Our target is a DUF5082 domain-containing protein from Bacillus, or possibly one domain of it. Its site is a helical surface where hydrophobic side chains lie among charged ones, and we approach it with a 64-residue minibinder.

Here is the target: MIGSILGETLALDIMKVDLSMKKEFLAELKACRKELQKDKTEFSESKKTITEPKLSSHTWQGSLTDSFDRIRGIMKTAYNEIDGKQLSDVLSKIDERIKSFQEDIHSLSQKVRSLEKKIENTKRETRSK

And here is the starting binder: MSKTIKIIAKISSGNKKSKKRFKKAEKIVELLEGDLTDKELIALAAIMMAGDPEKLFEIASLQA

Co-folded model of the target and the binder:
């Protein structure tokens, strides 16, 4: 009895620590998602500055203009790929991980409740005997 | 460690604030258990180099 209840109580404590750690990881994922979304939005706004030529009192002349156009084209292509696909895919992977953690937390919470009931039932049976 | 992570770390090493931004990217990689493609890692690095046109050009070259 005492050994059985002690063993189950230890297992319960371990499960509660695991549950707490999973909740902390979920909170970190949500914070990372929020920050990454913010950073992506800022990245999207900066794309306009790099890809759009501005009329100014200075115009580039000759071969320097050609070199800038090539660099601008490379940057525009990279910006479109990064913002339009790659960062969106990272956000989707974070969302999938968040969902997975939410499911794991729900399942583990049910197991904690079940073990708590089992320990309480064991205590009642010991008192009856 | 992937070759892409080592290249990004090398590019980041000379930037004043890139260390803090690199830690943010490392946290995302950790929380996703490394489930990121090389292009996704490059995209995270590009955000960390925002405001540094020379570093962004180096990162853009890795996308090719």
């Amino acid at each position: 009895m005492i050994g059985s209840i002690l063993g189950e109580t230890l297992a319960l404590d371990i499960m509660k620590v695991d549950l707490s750690m999973k909740k902390e990881f979920l909170a970190e994922l949500k914070a990372c998602r929020k920050e990454l979304q913010k950073d992506k939005t800022e990245f999207s706004e900066s794309k306009k500055t790099i890809t759009e030529p501005k009329l100014s009192s200075h115009t580039w002349q000759g071969s320097l203009t050609d070199s800038f156009d090539r660099i601008r084209g490379i940057m525009k292509t990279a910006y479109n790929e990064i913002d339009g696909k790659q960062l969106s895919d990272v956000l989707s992977k974070i969302d999938e991980r968040i969902k997975s953690f939410q499911e794991d937390i729900h399942s583990l919470s049910q197991k904690v409740r079940s073990l708590e009931k089992k320990i309480e039932n064991t205590k009642r049976e010991t008192r009856s005997k | 460690m992937s070759k892409t992570i080592k290249i990004i770390a090398k590019i980041s090493s000379g930037n004043k604030k890139s260390k803090k931004r690199f830690k943010k990217a490392e946290k995302i990689v950790e929380l996703l258990e490394g489930d990121l493609t090389d292009k996704e890692l490059i995209a995270l690095a590009a955000i960390m180099m925002a405001g540094d046109p020379e570093k962004l050009f180096e990162i853009a070259s890795l996308q090719a």

Every structure and binding outcome you will meet comes from a model, and none has been measured. Each design is made from the best one so far, which we call the reference, and is compared with it. Substitutions are always in the binder.

## Design 1: positions 35, 48 and 60

The bottom line on Asp35 to Ser, Met48 to Phe and Ala60 to Ser is poorer predicted binding. In a loop, Ser35 keeps a backbone hydrogen bond with target Lys93 but cannot keep the salt bridge. On helix 3, Met48 grazes target Asp39, while Phe48 finds no lasting partner. On helix 4, Ala60 brushes target Ile74, Met75 and Ala78, and serine brushes only Ala78. Any of these substitutions could be responsible.

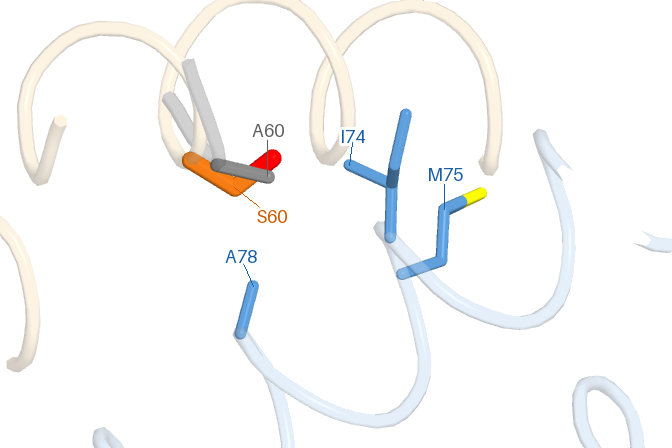
Ala60 to Ser, with the old side chain in gray, the new one in orange, and target Ile74, Met75 and Ala78 in blue. In every panel, a dashed line is a polar contact in that particular model; the description keeps to bonds found in a majority of the models.

## Design 2: position 63

We assess Gln63 to Leu, and the binder is predicted to outperform the reference. Both side chains rest against target Ile82 from the end of helix 4. Leucine probably suits that nonpolar neighbour better than a polar amide does. Elsewhere, binder Glu33 settles against target Arg97. We carry Leu63 forward.

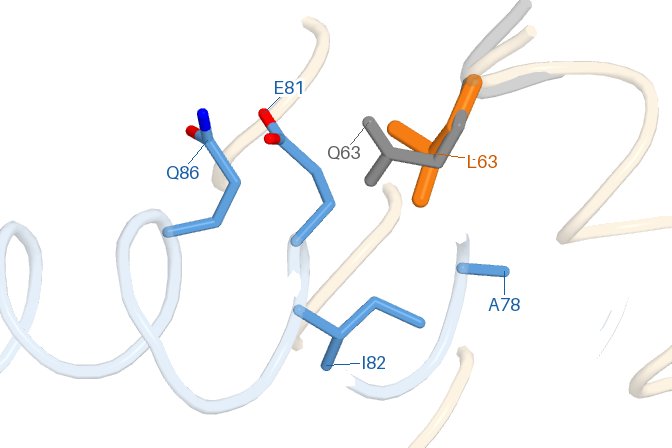
Gln63 to Leu, with target Ala78, Glu81, Ile82 and Gln86.

## Design 3: position 64

Ala64 to Ile is expected to leave affinity for the target about where it is. The terminal alanine has no persistent contact, whereas isoleucine reaches target Ile74 and Ala78. Perhaps a chain end is too mobile to profit from the extra packing. We keep alanine.

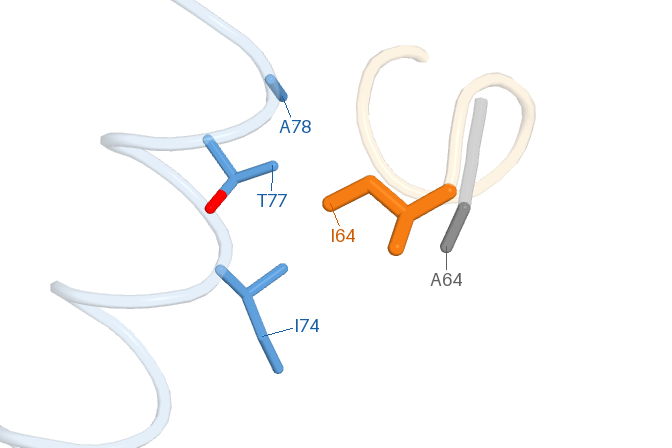
Ala64 to Ile, beside target Ile74, Thr77 and Ala78.

## Design 4: position 48

Relative to the reference, Met48 to Lys makes the modelled interaction weaker. Methionine only skims target Asp39 from helix 3, and lysine forms a salt bridge with it. That looks attractive, so the contacts do not explain the result. The reference stays as it is.

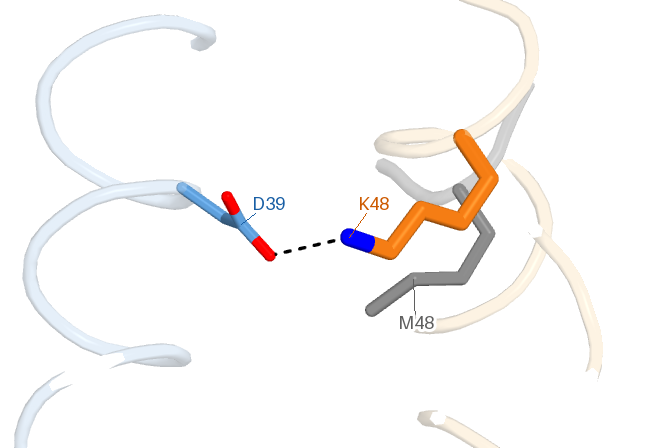
Met48 to Lys, with target Asp39.

## Design 5: position 33

With Glu33 changed to Arg, predicted binding appears essentially unaffected. This loop residue still lies against target Arg97, but a salt bridge gives way to neighbouring positive charges. Binder Leu63 also picks up target Glu81. You might expect a penalty for reversing the charge, so its absence suggests that this bridge contributes little. Glu33 stays.

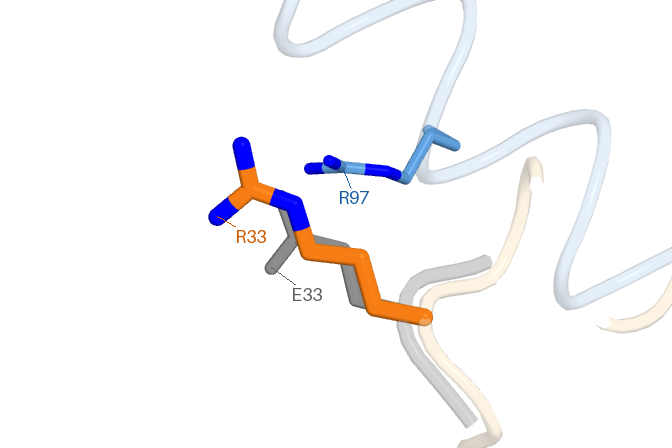
Glu33 to Arg, next to target Arg97.

## Design 6: position 46

For Ala46 to Met, the verdict is poorer predicted binding. Alanine on helix 3 touches target Ile82, and methionine extends to Ala78 and Tyr79 as well. More contact need not mean a better fit: the longer side chain may crowd a space that suits a methyl group. We retain alanine.

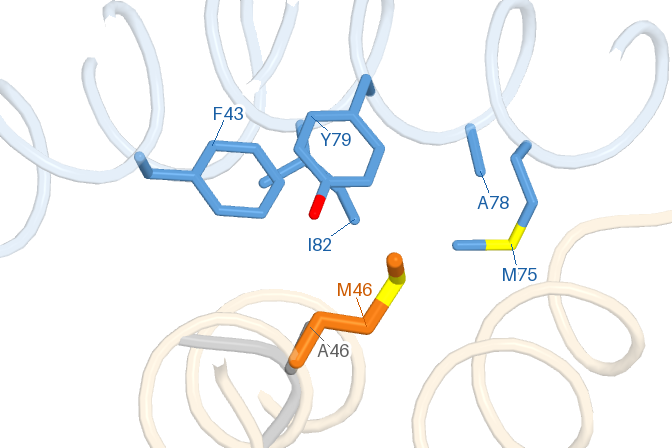
Ala46 to Met, among target Phe43, Met75, Ala78, Tyr79 and Ile82.

## Design 7: position 33 again

Next we assess Glu33 to Lys, and in the model the binder performs much like the reference. As arginine does, lysine gives up the salt bridge and stays against target Arg97 despite their like charges. Again, the sign of the charge seems to matter little here, and the reference is unchanged.

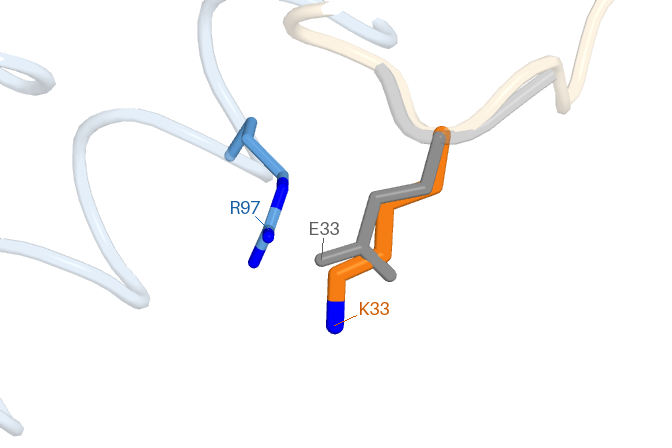
Glu33 to Lys, next to target Arg97.

## Design 8: position 32

Leu32 to Gly is expected to lower affinity sharply. From helix 2, leucine nestles against target Lys93, Ile94 and Arg97, while glycine hardly reaches Arg97. Binder Lys24, Leu31 and Glu33 also lose contacts. Removing the side chain probably leaves a hydrophobic gap, and glycine may loosen the helix too. We keep leucine.

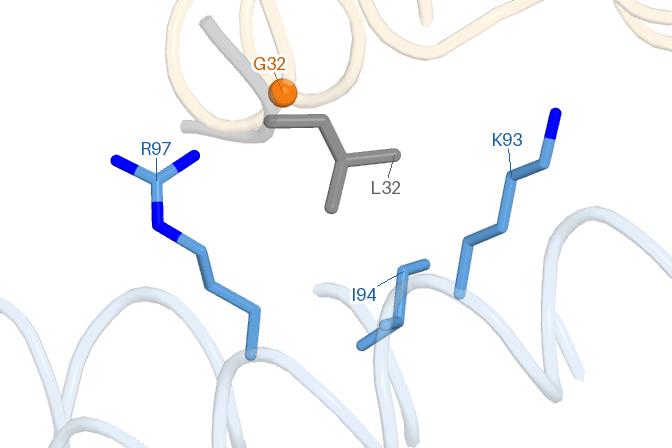
Leu32 to Gly, with target Lys93, Ile94 and Arg97.

## Design 9: positions 17, 27 and 33

Relative to the reference, Lys17 to Glu, Lys27 to Arg and Glu33 to Asp together make the computed interaction much stronger. Position 17, on helix 2, has no regular target partner before or after. Further along that helix, Arg27 preserves the salt bridge to target Glu28 and shifts its packing from Cys32 to Glu28. The shorter Asp33 still pairs with target Arg97 but no longer rests against it.

Elsewhere, binder Asp35 gains packing and a salt bridge with target Lys93, and binder Lys39 pairs with target Glu81, although some packing on target Cys32 and Leu87 is lost. Better placed charges may explain the gain, but we cannot credit any single substitution. All three go forward.

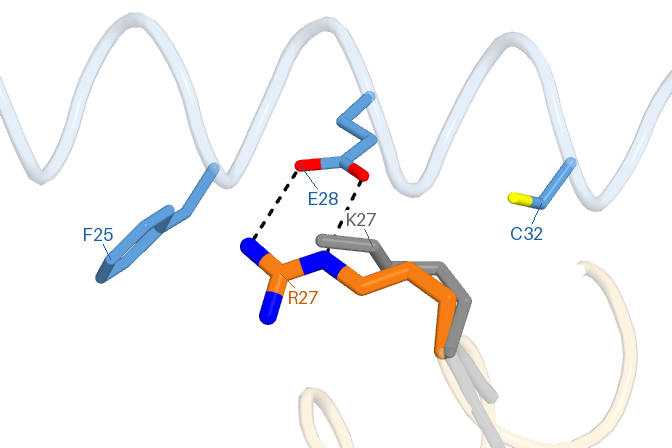
Lys27 to Arg, with target Phe25, Glu28 and Cys32.

## Design 10: position 63 again

With Leu63 changed to Arg, modelled binding appears diminished. Arginine maintains contact with target Ile82 and forms a salt bridge with Glu81. Meanwhile, binder Lys39 loses its own bridge to Glu81, and both it and binder Glu40 lose contacts with target Gln86. The new pair may simply displace an old one, while placing a more polar residue beside Ile82. Leucine stays.

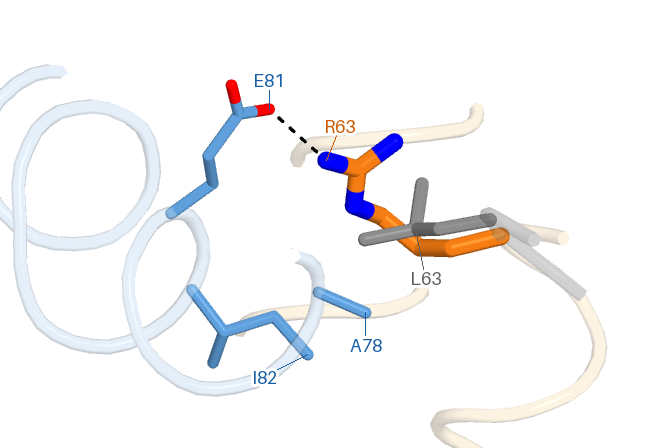
Leu63 to Arg, beside target Ala78, Glu81 and Ile82.

## Design 11: positions 27, 39 and 43

The bottom line on Arg27 to Lys, Lys39 to Asp and Ala43 to Glu is far poorer predicted binding. Lys27 holds the salt bridge with target Glu28 but loses the packing. On helix 3, Asp39 forfeits the bridge to target Glu81. Glu43, replacing a small residue against target Ile82 and Gln86, hydrogen bonds to the backbone of Gly84 and Leu87 but comes close to Asp83. Adding acids to an acidic region plausibly hurts, though the effects cannot be separated. We adopt none of them.

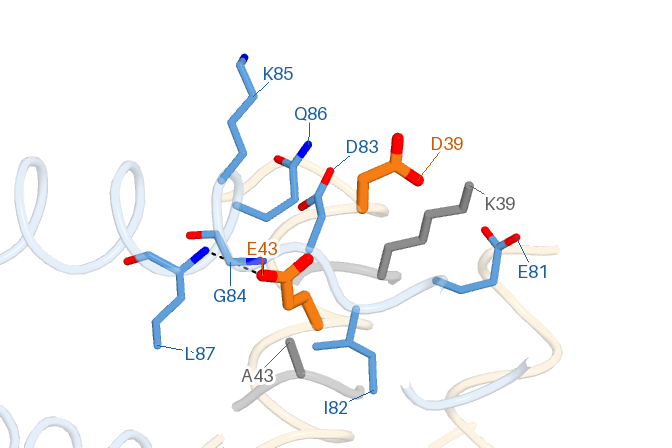
Ala43 to Glu and Lys39 to Asp, with the target stretch from Glu81 to Leu87.

## Design 12: position 40

We assess Glu40 to Leu, and the binder is predicted to fall far short of the reference. Glutamate on helix 3 makes a salt bridge with target Lys93 and a backbone hydrogen bond with Gln86, despite sitting near acidic Asp89. Leucine removes that like-charge pairing and lies against Gln86, Asp89 and Val90, but both polar links disappear. So does the backbone hydrogen bond between binder Asp35 and target Lys93. This network seems worth more than the repulsion costs, and we keep Glu40.

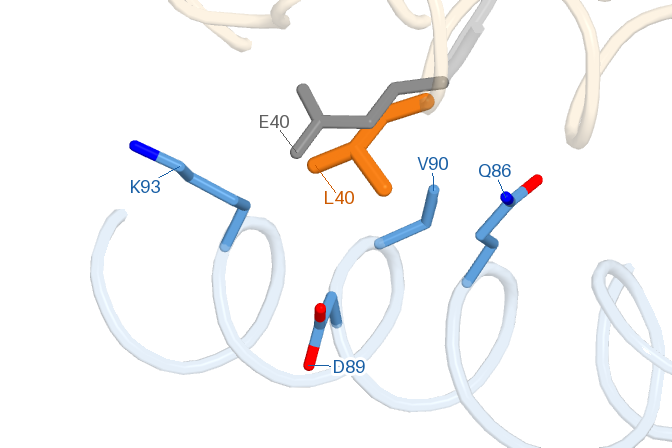
Glu40 to Leu, with target Gln86, Asp89, Val90 and Lys93.

## Design 13: position 31

Leu31 to Met is expected to lower affinity for the target. Either residue, on helix 2, meets target Phe25, Glu28 and Leu29 and makes a backbone hydrogen bond with Arg97. Methionine adds Cys32, but binder Arg27 loses its packing against target Glu28, and binder Asp35 loses its packing and salt bridge with target Lys93. Branched leucine may seat this region better, and it stays.

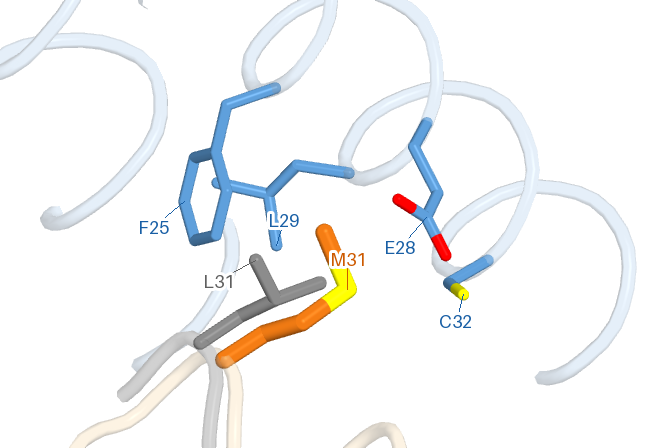
Leu31 to Met, among target Phe25, Glu28, Leu29 and Cys32.

## Design 14: position 48 again

Relative to the current reference, Met48 to Lys makes the predicted interaction stronger. Where methionine only brushes target Leu36 and Asp39, lysine forms salt bridges with Glu35 and Asp39. Binder Lys24 also comes to rest against target Glu35.

Recall that this same substitution fares worse in design 4, where it pairs with Asp39 alone. The binder now differs at positions 17, 27 and 33, which may let lysine sit between the acids. A substitution's value can depend on the rest of the sequence. We carry Lys48 forward.

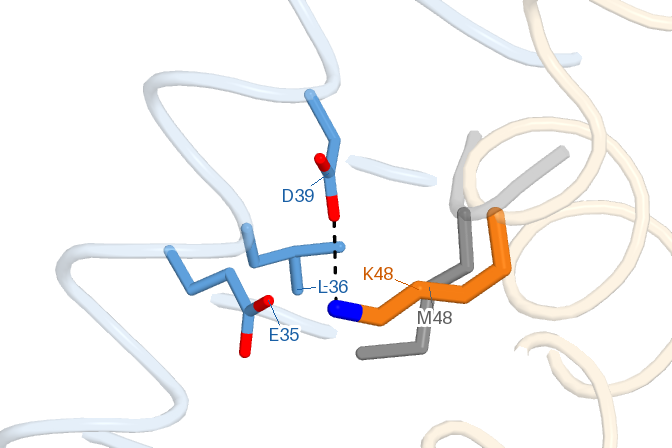
Met48 to Lys, with target Glu35, Leu36 and Asp39.

## Design 15: position 5

With Ile5 changed to Leu, computed binding appears about the same. Neither residue engages the target from helix 1. Binder Leu56 and Ser61 lose contact with target Ile50 and Met75, respectively, at no evident cost. We stay with isoleucine.

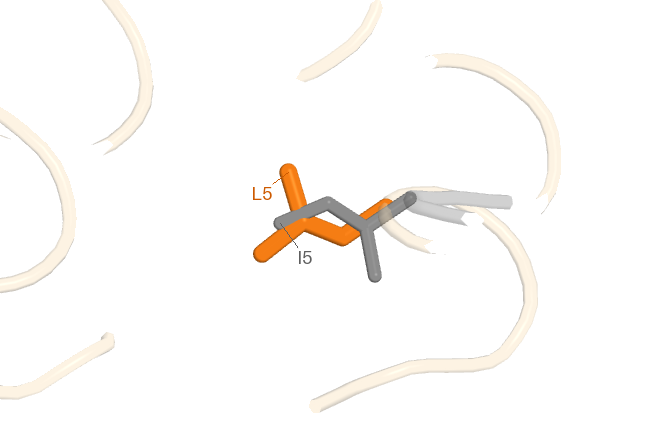
Ile5 to Leu, with no target residue near enough to be drawn.

## Design 16: position 24

For Lys24 to Glu, the upshot is predicted binding that is essentially unchanged. Lysine on helix 2 pairs with target Glu35, whereas glutamate sits near the like-charged Asp39. Binder Lys48 loses its bridge to Glu35 too. However, binder Arg21 now pairs with target Asp39, and binder Ala50 gains a backbone hydrogen bond with target Ser46, which may compensate. Lys24 remains.

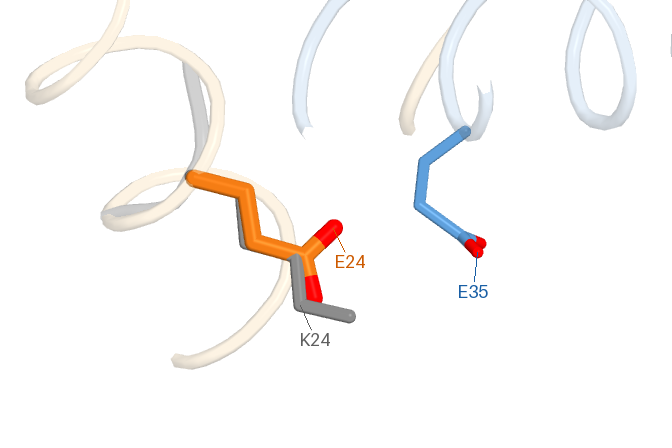
Lys24 to Glu, near target Glu35.

## Design 17: positions 24, 37 and 60

We assess Lys24 to Arg, Thr37 to Ser and Ala60 to Leu together, and the modelled binder underperforms the reference by a wide margin. Arg24 keeps the bridge to target Glu35 without the packing. In the loop, Ser37 skims target Gln86 and Lys93, just as threonine does. Leu60 spreads from target Tyr79 onto Met75 and Ala78, while binder Ala46 loses target Ile82 and binder Ser61 loses Met75. Leucine may wedge the helices apart, but it is not tested alone. The reference stands.

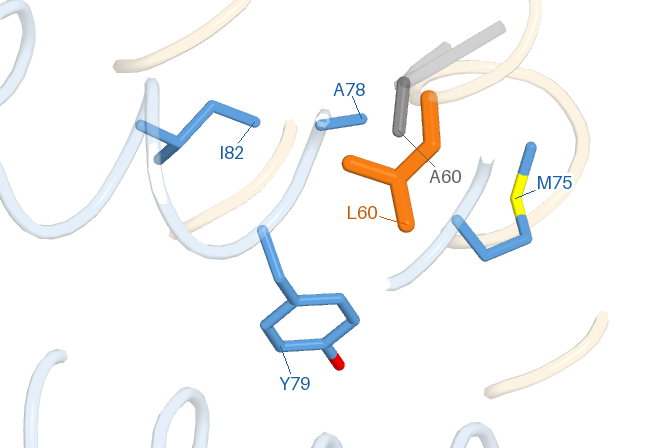
Ala60 to Leu, with target Met75, Ala78, Tyr79 and Ile82.

## Design 18: position 50

Ala50 to Ile is expected to reduce affinity greatly. From the loop after helix 3, both residues touch target Glu42 and Phe43, so the added bulk finds no new partner. Despite some gains elsewhere, binder Ile47, Ala60 and Ser61 part from target Ile82, Tyr79 and Met75, respectively. The branched side chain probably props this region away from the target. We keep alanine.

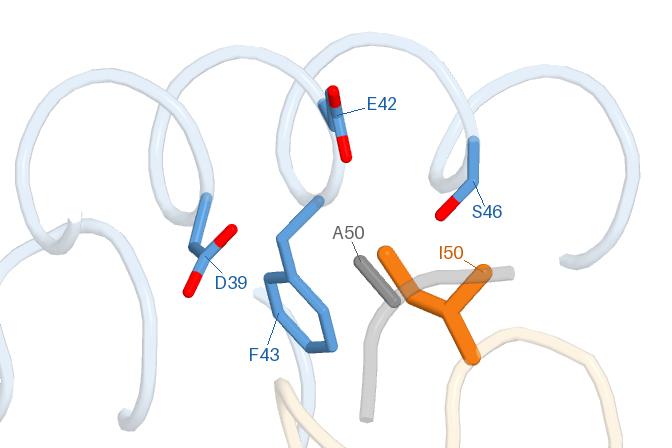
Ala50 to Ile, beside target Asp39, Glu42, Phe43 and Ser46.

## Design 19: position 47

Relative to the reference, Ile47 to His makes the predicted interaction much weaker. Isoleucine on helix 3 fits among target Leu36, Asp39, Lys40, Phe43, Ile82, Asp83 and Leu87. Histidine retains only Asp39, Phe43 and Leu87, and binder Asp35 loses its bridge to target Lys93. A flat, polar ring is probably a poor match for this largely hydrophobic pocket. Isoleucine stays.

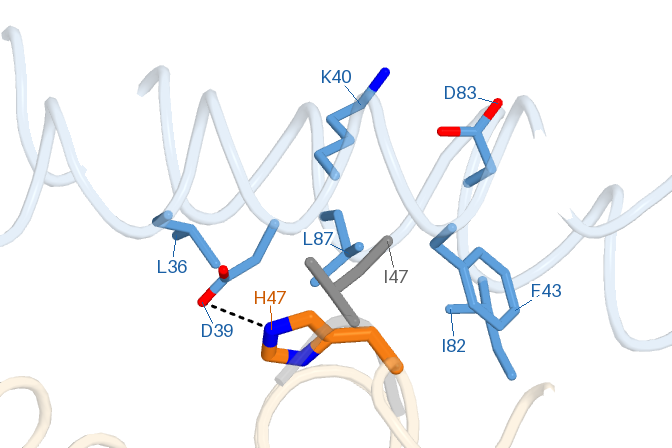
Ile47 to His, among target Leu36, Asp39, Lys40, Phe43, Ile82, Asp83 and Leu87.

## What this target wants

The best overall is design 14, which is predicted to bind far better than the start and has a confidently modelled interface. It carries Lys17 to Glu, Lys27 to Arg, Glu33 to Asp, Met48 to Lys and Gln63 to Leu.

Here is its sequence: MSKTIKIIAKISSGNKESKKRFKKAERIVELLDGDLTDKELIALAAIKMAGDPEKLFEIASLLA

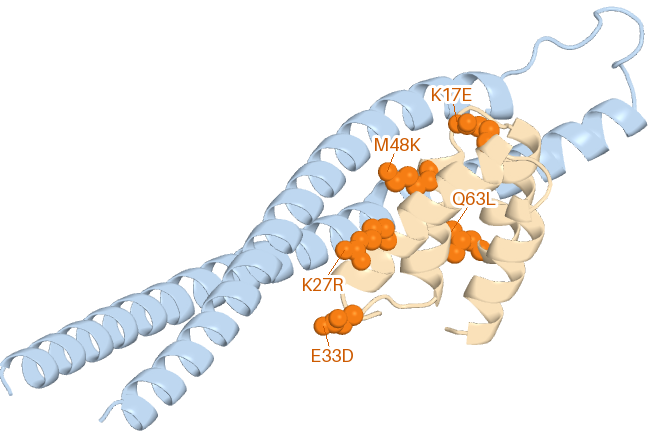
The whole final complex, with the target in pale blue, the binder in pale orange, and side chains that differ from the start as orange spheres.

So what do the predictions favor? First, branched hydrophobic side chains carry the interface: binder Ile47 among target Leu36, Phe43 and Leu87, binder Leu31 and Leu32 against target Leu29 and Ile94, and binder Leu63 against target Ile82. Around them, the predictions favor small residues, with alanine at binder positions 46 and 50, and possibly at 43 and 60, which change only in combination with others.

They also favor well placed charges. Binder Glu40 and Asp35 pair with target Lys93, and binder Arg27 with target Glu28. Binder Lys48 helps in the background of Glu17, Arg27 and Asp33, where it reaches both target Glu35 and Asp39. By contrast, binder positions 24 and 33 tolerate charge reversal, and positions 5 and 64 are indifferent to the substitutions tried.

Finally, the predictions argue against stripping the hydrophobic anchors or making them polar, enlarging the closely fitted alanines, or trading Glu40 for a hydrophobic residue, and perhaps against adding acids near target Glu81 and Asp83. When you see a new contact, ask what the rest of the interface gives up to make it.